# Designing an antibody Fv against the Seizure protein 6 homolog CUB domain

The target is the CUB domain of human Seizure protein 6 homolog: CSGEITDSAGVVLSPNWPEPYGRGQDCIWGVHVEEDKRIMLDIRVLRIGPGDVLTFYDGDDLTARVLGQYSGPRSHFKLFTSMADVTIQFQSDPGTSVLGYQQGFVIHFFEV

The starting Fv, numbered sequentially along each chain, is: VH: QVQLVQSGAEVKKPGASVKVSCKASGYTDTIKVHEWVRQAPRQGLEWMGEIDLGFGVIRLNQKFKDRVTMTRDTSTSTVYMELSSLRSEDTAVYYCAREYGSLTMAYWGQGTLVTVSS VL: DIVMTQTPLSLSVTPGQPASISCRSSQSLEGENEVNLLYWYLHKPGQPPQLLIYEASNRYSGVPDRFSGSGSGTDFTLKISRVEAEDVGVYYCMQDLEDPPTFGGGTKVEIK

The two are predicted to dock like this:
């Protein structure tokens, strides 16, 4: 559930999509576009548990400033990077007893 | 290059349903989000909802939630919008449009006139 | 729902003269990263609507440079520096900050 993506557009899905994601996930995606461009992230679906966290870092690793950090369900929204890279981290709580009921997320990304 | 071709005009009675199709071609990537927008006579544009042809994710305008169904057929690259329990105020031109990144509704189908009359 | 109010309702313009259309929203259209999620469309007679301006100020590919968008927050403007006969139609602003996306009531532009 981790990897590096170098594309002008694409999709990042929660583990097991369209099925619910598992407990104790720690997924990290790097998304990289042309150096003179930026990234628009279109979060189509965000239905994660209140103890689970989706974090967007404005850069190519986890030391970059946090662009946004989200828990729980949320309606559709968009994020724009100031860098040609974004790092996306999804962490699901290992101790939660909610078995397979959290739907996950669908993120579209675009070079802009 | 992206083309959206919609089904033909329909005349319906109140209480019936209508299903409008939108066949897509010319896409160069996996992101294939389609919007449905309508325009009643002498009125503005109204967003009805959207469906992702590739992944099947649906967002609906709550105004239509109980009456609208959006479906897809990936083998024919076609999306559908079905509006049930039709009323005279549902008479409108129904458009499908493509959303791609920052380009919200950059490509539009030709429109489908649905007339609801008794 | 976000209410979008356009003024004027109609505009009669001498060819070659400038035109200006105002769009006001009931709440700020500034998204998560200070990007304004405001779009302009032209609906010409006998054609489907066409995108002119995205994210308040960016001209869509193929749109003549006589069209420009500006504004932020709740107050946005579409300008046509020199109106031509082919610019006749109804202009709509639209917000995509919050579901449902909503359109303004339209501004009809005519040649006098």
């Amino acid at each position: 559930c981790s990897g590096e993506i170098t594309d002008s557009a694409g999709v990042v899905l929660s583990p097991n999509w369209p099925e619910p994601y598992g407990r104790g996930q720690d997924c990290i995606w790097g998304v990289h576009v042309e150096e003179d461009k930026r990234i628009m992230l279109d979060i189509r679906v965000l239905r994660i548990g209140p103890g689970d966290v989706l974090t967007f870092y404005d850069g190519d690793d986890l030391t970059a400033r946090v662009l946004g950090q989200y828990s729980g369900p949320r309606s559709h929204f968009k994020l724009f990077t100031s860098m040609a890279d974004v790092t996306i981290q999804f962490q699901s709580d290992p101790g939660t007893s909610v078995l397979g009921y959290q739907q996950g997320f669908v993120i579209h990304f675009f070079e802009v | 290059q992206v083309q959206l071709v919609q089904s033909g005009a329909e005349v319906k009675k109140p209480g019936a349903s209508v299903k409008v199709s939108c066949k897509a071609s010319g896409y160069t990537d996996t992101i294939k989000v389609h919007e449905w927008v309508r325009q009643a006579p002498r009125q503005g544009l109204e967003w009805m909802g959207e469906i992702d042809l590739g992944f099947g994710v649906i967002r609906l305008n709550q105004k239509f939630k109980d009456r609208v169904t959006m479906t897809r057929d990936t083998s024919t690259s076609t999306v559908y919008m079905e509006l049930s329990s039709l009323r005279s105020e549902d008479t409108a031109v129904y458009y499908c449009a493509r959303e791609y990144g920052s380009l919200t509704m950059a490509y539009w189908g030709q429109g489908t006139l649905v007339t609801v009359s008794s | 729902d976000i209410v979008m109010t356009q003024t004027p309702l109609s505009l009669s313009v001498t060819p070659g003269q400038p035109a200006s259309i105002s769009c006001r929203s009931s709440q700020s259209l500034e998204g998560e990263n200070e990007v304004n999620l405001l779009y302009w469309y032209l609906h010409k007679p006998g054609q489907p609507p066409q995108l002119l301006i995205y994210e308040a100020s960016n001209r869509y590919s193929g749109v003549p440079d006589r069209f420009s968008g500006s504004g932020s927050g709740t107050d946005f403007t579409l300008k046509i520096s020199r109106v031509e006969a082919e610019d006749v139609g109804v202009y709509y602003c639209m917000q995509d900050l919050e579901d449902p996306p909503t359109f303004g009531g339209g501004t009809k532009v005519e040649i006098k």

All structures and binding outcomes here are predictions, with no experimental measurements behind them.

## Heavy CDR3 and the CDR1 loops

The first mutant combines heavy G101R with light E32L, and predicted affinity goes up. Where glycine only grazed the target, heavy R101 packs against target F110 and hydrogen-bonds to the E111 backbone. Light 32 trades a salt bridge with target R74 and contact with L79 for packing against Y70 and F77. The pose also shifts, and neither substitution can take sole credit. Both enter the working design.

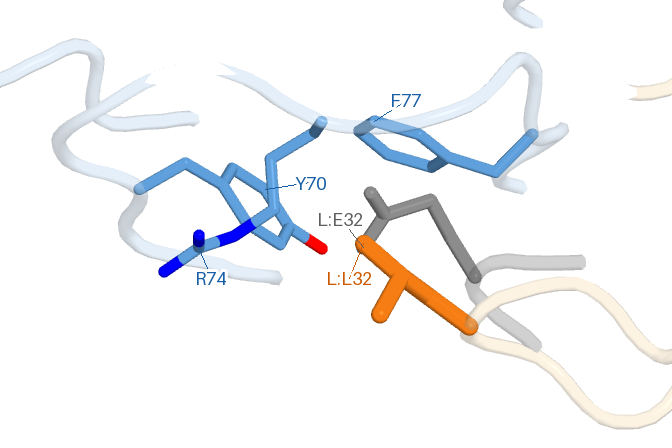
Light E32L near target Y70, R74 and F77 (blue), with the old side chain (gray) overlaid on the pose of the new one (orange). Throughout, dashed lines are the polar contacts of just the one model drawn; the text goes by what most predictions agree on, which may be fewer bonds.

With heavy V33G and light G31K, computed affinity falls. Heavy 33 stays marginal, while light K31 gains a hydrogen bond to the target K78 backbone. The pose shifts, separating heavy R101 from target F110 and heavy S102 from target K78. Such losses may outweigh the new contacts, and the pair is dropped.

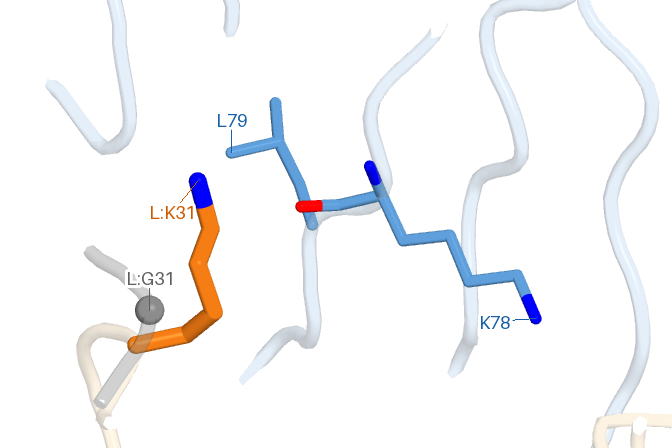
Light G31K beside target K78 and L79, with the old binder overlaid on the new pose.

Light L32T is expected to strengthen binding. Leucine lay against target Y70 and F77; threonine, in a shifted pose, meets L67 and hydrogen-bonds to the F80 backbone. A small side chain offering both a methyl and a hydroxyl plausibly suits this site, although heavy-chain contacts also rearrange. The working design adopts light T32.

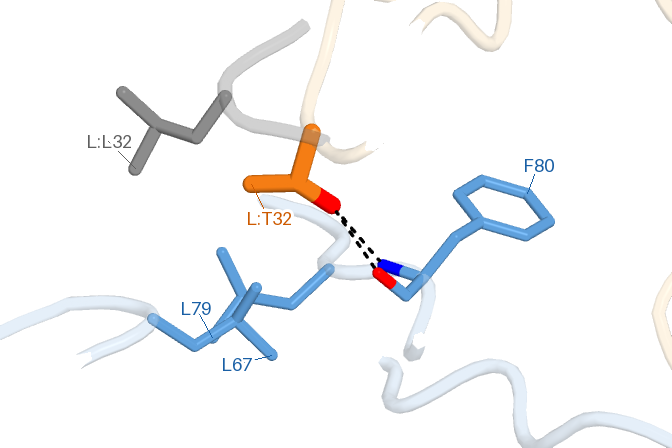
Light L32T beside target L67, L79 and F80, with the old binder overlaid on the new pose.

## Around target R44 and F80

Predicted affinity for the mutant with heavy V33W and light Y39W goes down. Heavy W33 keeps valine's contact with target R44 and adds packing and a hydrogen bond to H108, but heavy D52 loses its own bond to that histidine and heavy F55 leaves target V11. Light 39 only brushes target K78 either way. The added bulk may displace neighbors, and neither substitution is kept.

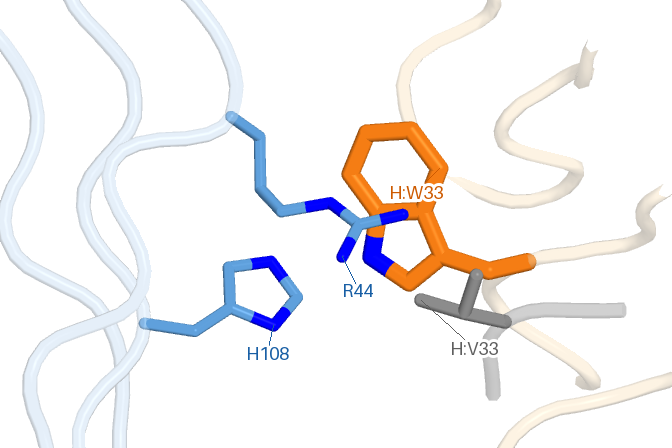
Heavy V33W with target R44 and H108.

With heavy V57L and light T32F, modelled affinity falls sharply. Heavy L57 extends its packing from target V45 to W17 and V106. Light F32 touches target L67 and L79 but has no hydroxyl for the F80 backbone, and light N33 loses target D58 and T81. Disruption of this polar patch is a likely cause, though the pairing leaves it unproven. Both are discarded.

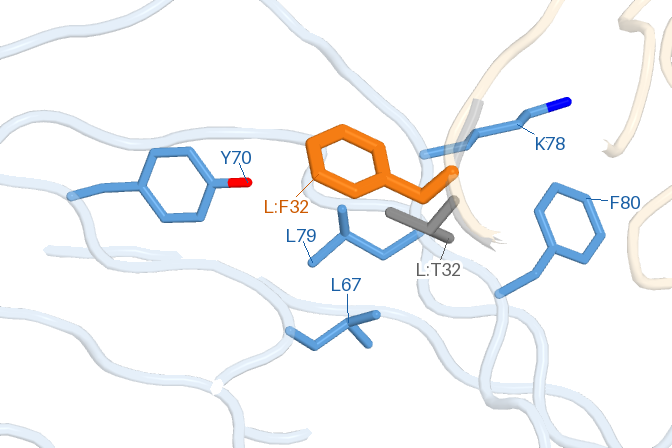
Light T32F among target L67, Y70, K78, L79 and F80.

The prediction for heavy E99Y is essentially unchanged binding. Glutamate formed a salt bridge with target R44 but sat near the like charge of D42; tyrosine simply hydrogen-bonds to R44. Lost attraction and relieved repulsion may cancel, and the working design stays as it is.

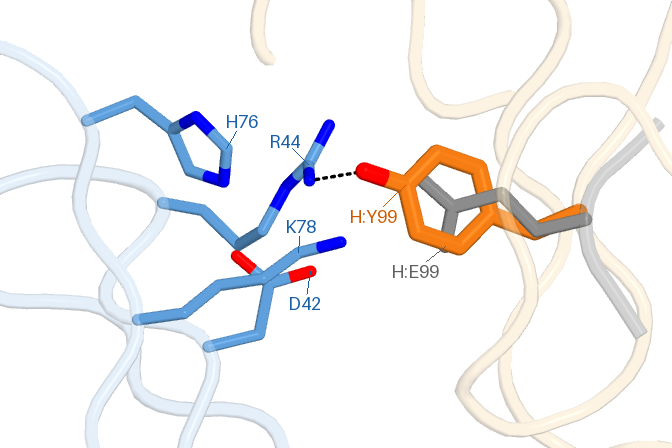
Heavy E99Y with target D42, R44, H76 and K78.

## Heavy CDR3 and CDR2 against the target strands

Predicted affinity goes down for heavy S102W with light L37W. Heavy W102 adds target V112 to serine's contacts with M40 and F110, while light 37 moves from target F80 to M40 and K78. Light E55 also leaves target F80, and heavy R101 loses a bond to the target S8 backbone. The large rings seem to cost more than they add, so neither is retained.

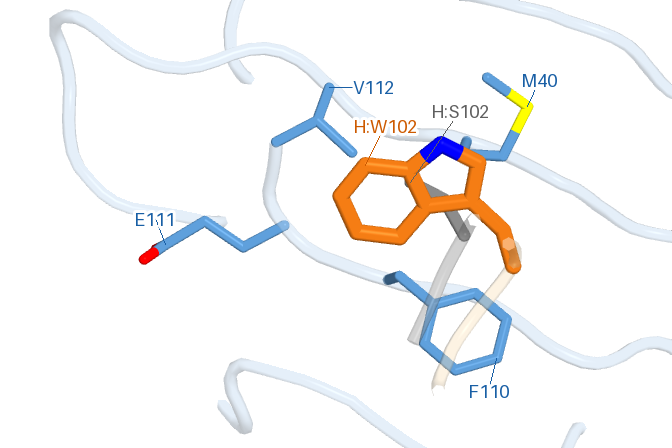
Heavy S102W with target M40, F110, E111 and V112.

With heavy E50D and heavy S102V, computed affinity stays about where it was. The shorter acid still pairs with target R44, although heavy E99 no longer does, and valine keeps target M40 while losing F110. These small changes appear tolerated but are not adopted.

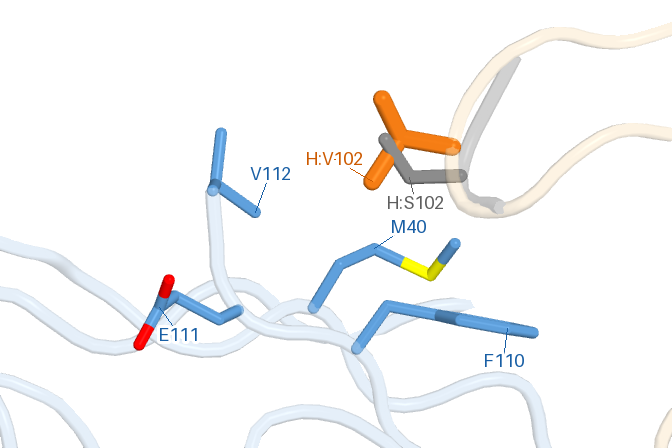
Heavy S102V with target M40, F110, E111 and V112.

Heavy F55L together with heavy E99N is expected to strengthen binding. Leucine only skims target V11 and L13, where phenylalanine packed. Asparagine gives up the salt bridge to target R44 but removes a negative charge near D42. That relief may help, yet tyrosine offered it without a gain, so the contacts do not fully explain the result. Both substitutions join the working design.

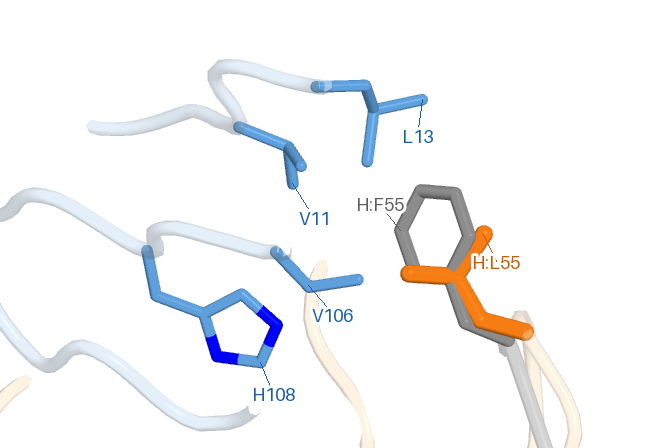
Heavy F55L with target V11, L13, V106 and H108.

## Light CDR1 and the heavy-chain loops

Predicted affinity for heavy T104W with light T32I drops steeply. Each threonine takes a hydrogen bond with it: heavy 104 loses target K78, and light 32 loses the target F80 backbone, now resting on L79. Light N33 again parts from target D58 and T81. The parallel with light T32F suggests that the hydroxyl matters, though heavy W104 may share the blame. Both threonines stay.

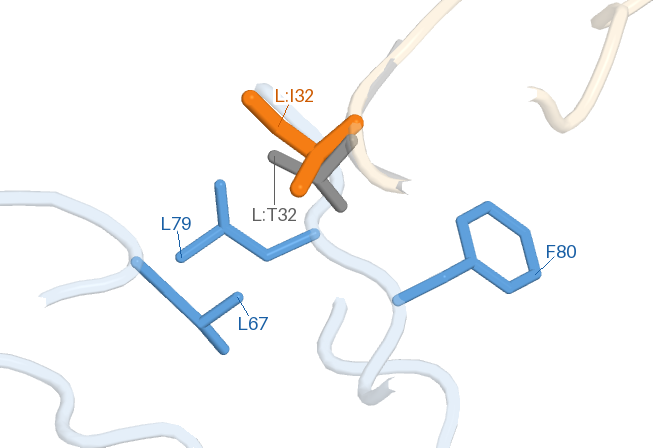
Light T32I with target L67, L79 and F80.

With heavy V57I and light G31A, modelled affinity holds roughly steady. Isoleucine turns glancing contacts with target W17, V45 and V106 into packing, and alanine reaches target F80 where glycine had no steady partner. The extra nonpolar contact brings no evident benefit, and the pair is set aside.

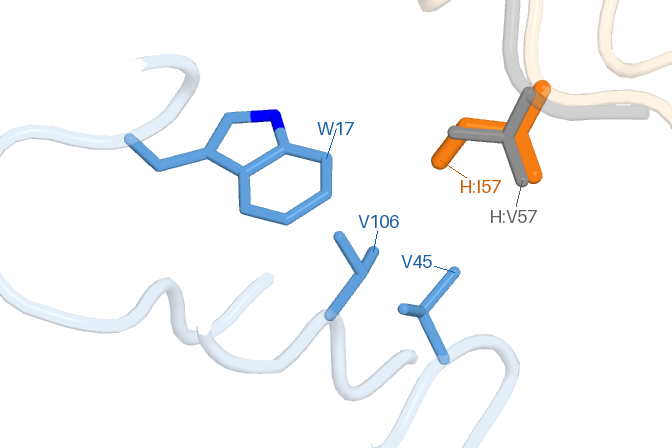
Heavy V57I with target W17, V45 and V106.

Light N33Q is expected to leave binding much the same. Glutamine loses asparagine's hydrogen bonds to target D58 and R65 but preserves the F80 backbone bond and the packing against T81 and S82. The preserved contacts may be the more important ones. The working design keeps light N33.

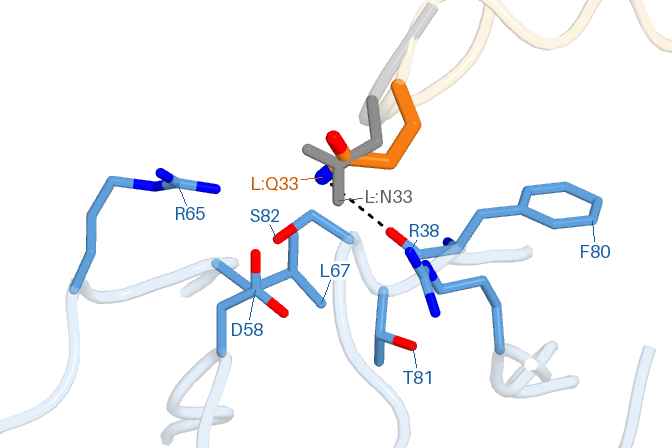
Light N33Q among target D58, R65, F80, T81 and S82.

## Around target H108, H76 and K78

Predicted affinity for heavy I31L with heavy D52Y goes down. Leucine gains target A9 but loses F110. Tyrosine packs against target V106 and H108 and hydrogen-bonds to the histidine, which aspartate hardly reaches in the working design. Losing target F110 may matter, but the cause is not isolated. Neither substitution is kept.

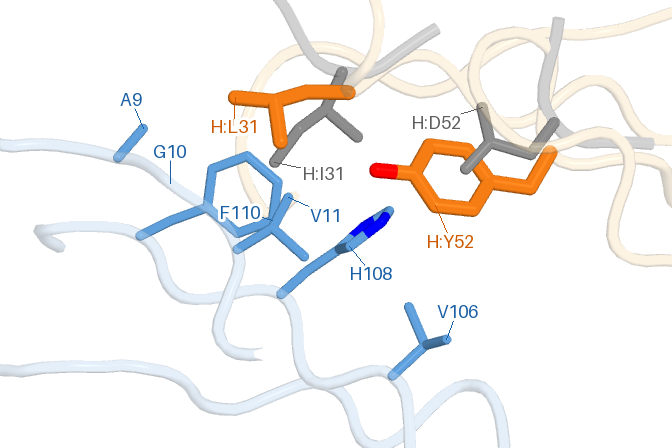
Heavy I31L and D52Y with target A9, G10, V11, V106, H108 and F110.

With heavy R59S, computed affinity stays about level. Arginine packed against and hydrogen-bonded to target H76 while lying near the positive R44; serine makes no steady contact. The benefit and penalty of arginine may balance, and it remains in place.

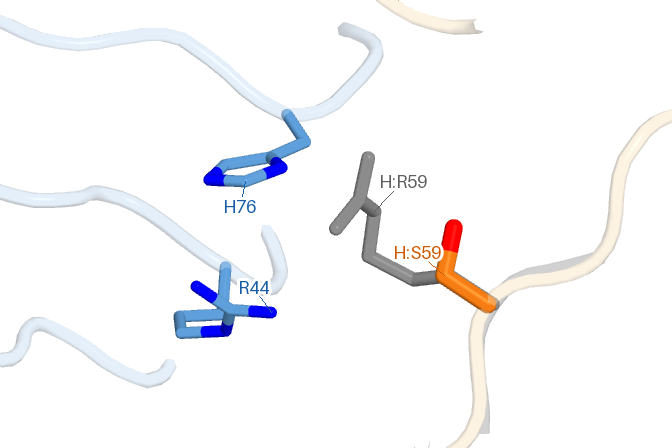
Heavy R59S with target R44 and H76.

Pairing heavy R59S with light D96E is also predicted to leave binding about unchanged. Serine again lets go of target H76, and either acid at light 96 forms a salt bridge with target K78. Charge seems to count more than length there. The working design is unaltered.

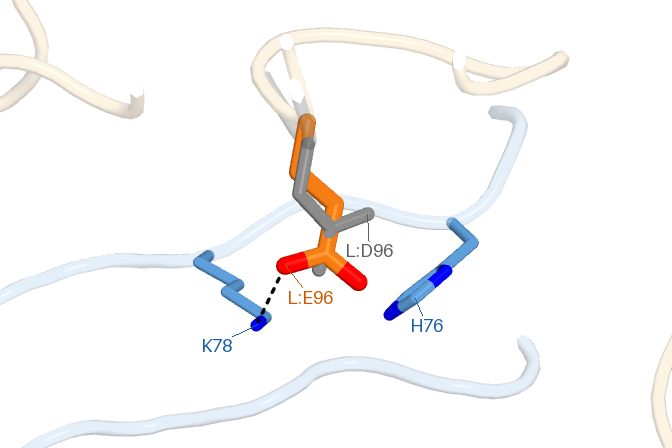
Light D96E with target H76 and K78.

Predicted affinity for heavy D52N with light L37F goes down. Asparagine turns a faint contact with target H108 into a hydrogen bond, and phenylalanine adds target K78 to leucine's contact with F80. These apparent gains do not explain the decline, and the pair is dropped.

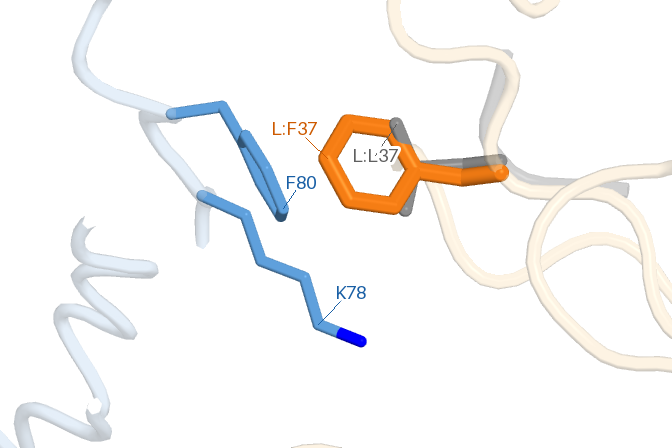
Light L37F with target K78 and F80.

## The interface as a whole

The best design carries heavy F55L, E99N and G101R with light E32T, and is predicted to bind far better than the start: VH: QVQLVQSGAEVKKPGASVKVSCKASGYTDTIKVHEWVRQAPRQGLEWMGEIDLGLGVIRLNQKFKDRVTMTRDTSTSTVYMELSSLRSEDTAVYYCARNYRSLTMAYWGQGTLVTVSS VL: DIVMTQTPLSLSVTPGQPASISCRSSQSLEGTNEVNLLYWYLHKPGQPPQLLIYEASNRYSGVPDRFSGSGSGTDFTLKISRVEAEDVGVYYCMQDLEDPPTFGGGTKVEIK

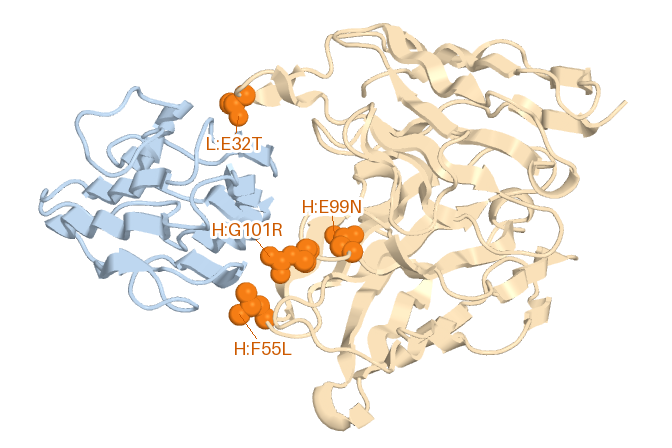
The final complex, with the target pale blue, the binder pale orange and side chains that differ from the start as orange spheres.

The predictions favor a small hydrogen-bonding side chain at light 32, where threonine gives the only gain traced to a single substitution. It engages the target F80 backbone alongside an amide at light 33, while light V35, L37 and E55 pack around the same residue. The basic target residues K78 and R44 are met by acids of either length at light 96 and heavy 50, respectively, and heavy T104 adds a hydrogen bond to the lysine.

On the heavy side, the favored design covers target F110 with I31, R101 and a small residue at 102, and pairs leucine at 55 with neutral asparagine at 99. Heavy 57 and 59 appear more tolerant.

The predictions disfavor purely hydrophobic residues at light 32. Every mutant adding tryptophan, placing an aromatic at light 37 or replacing heavy D52 also fares worse, although each carries two substitutions. More contact alone is a poor guide to predicted affinity for this target.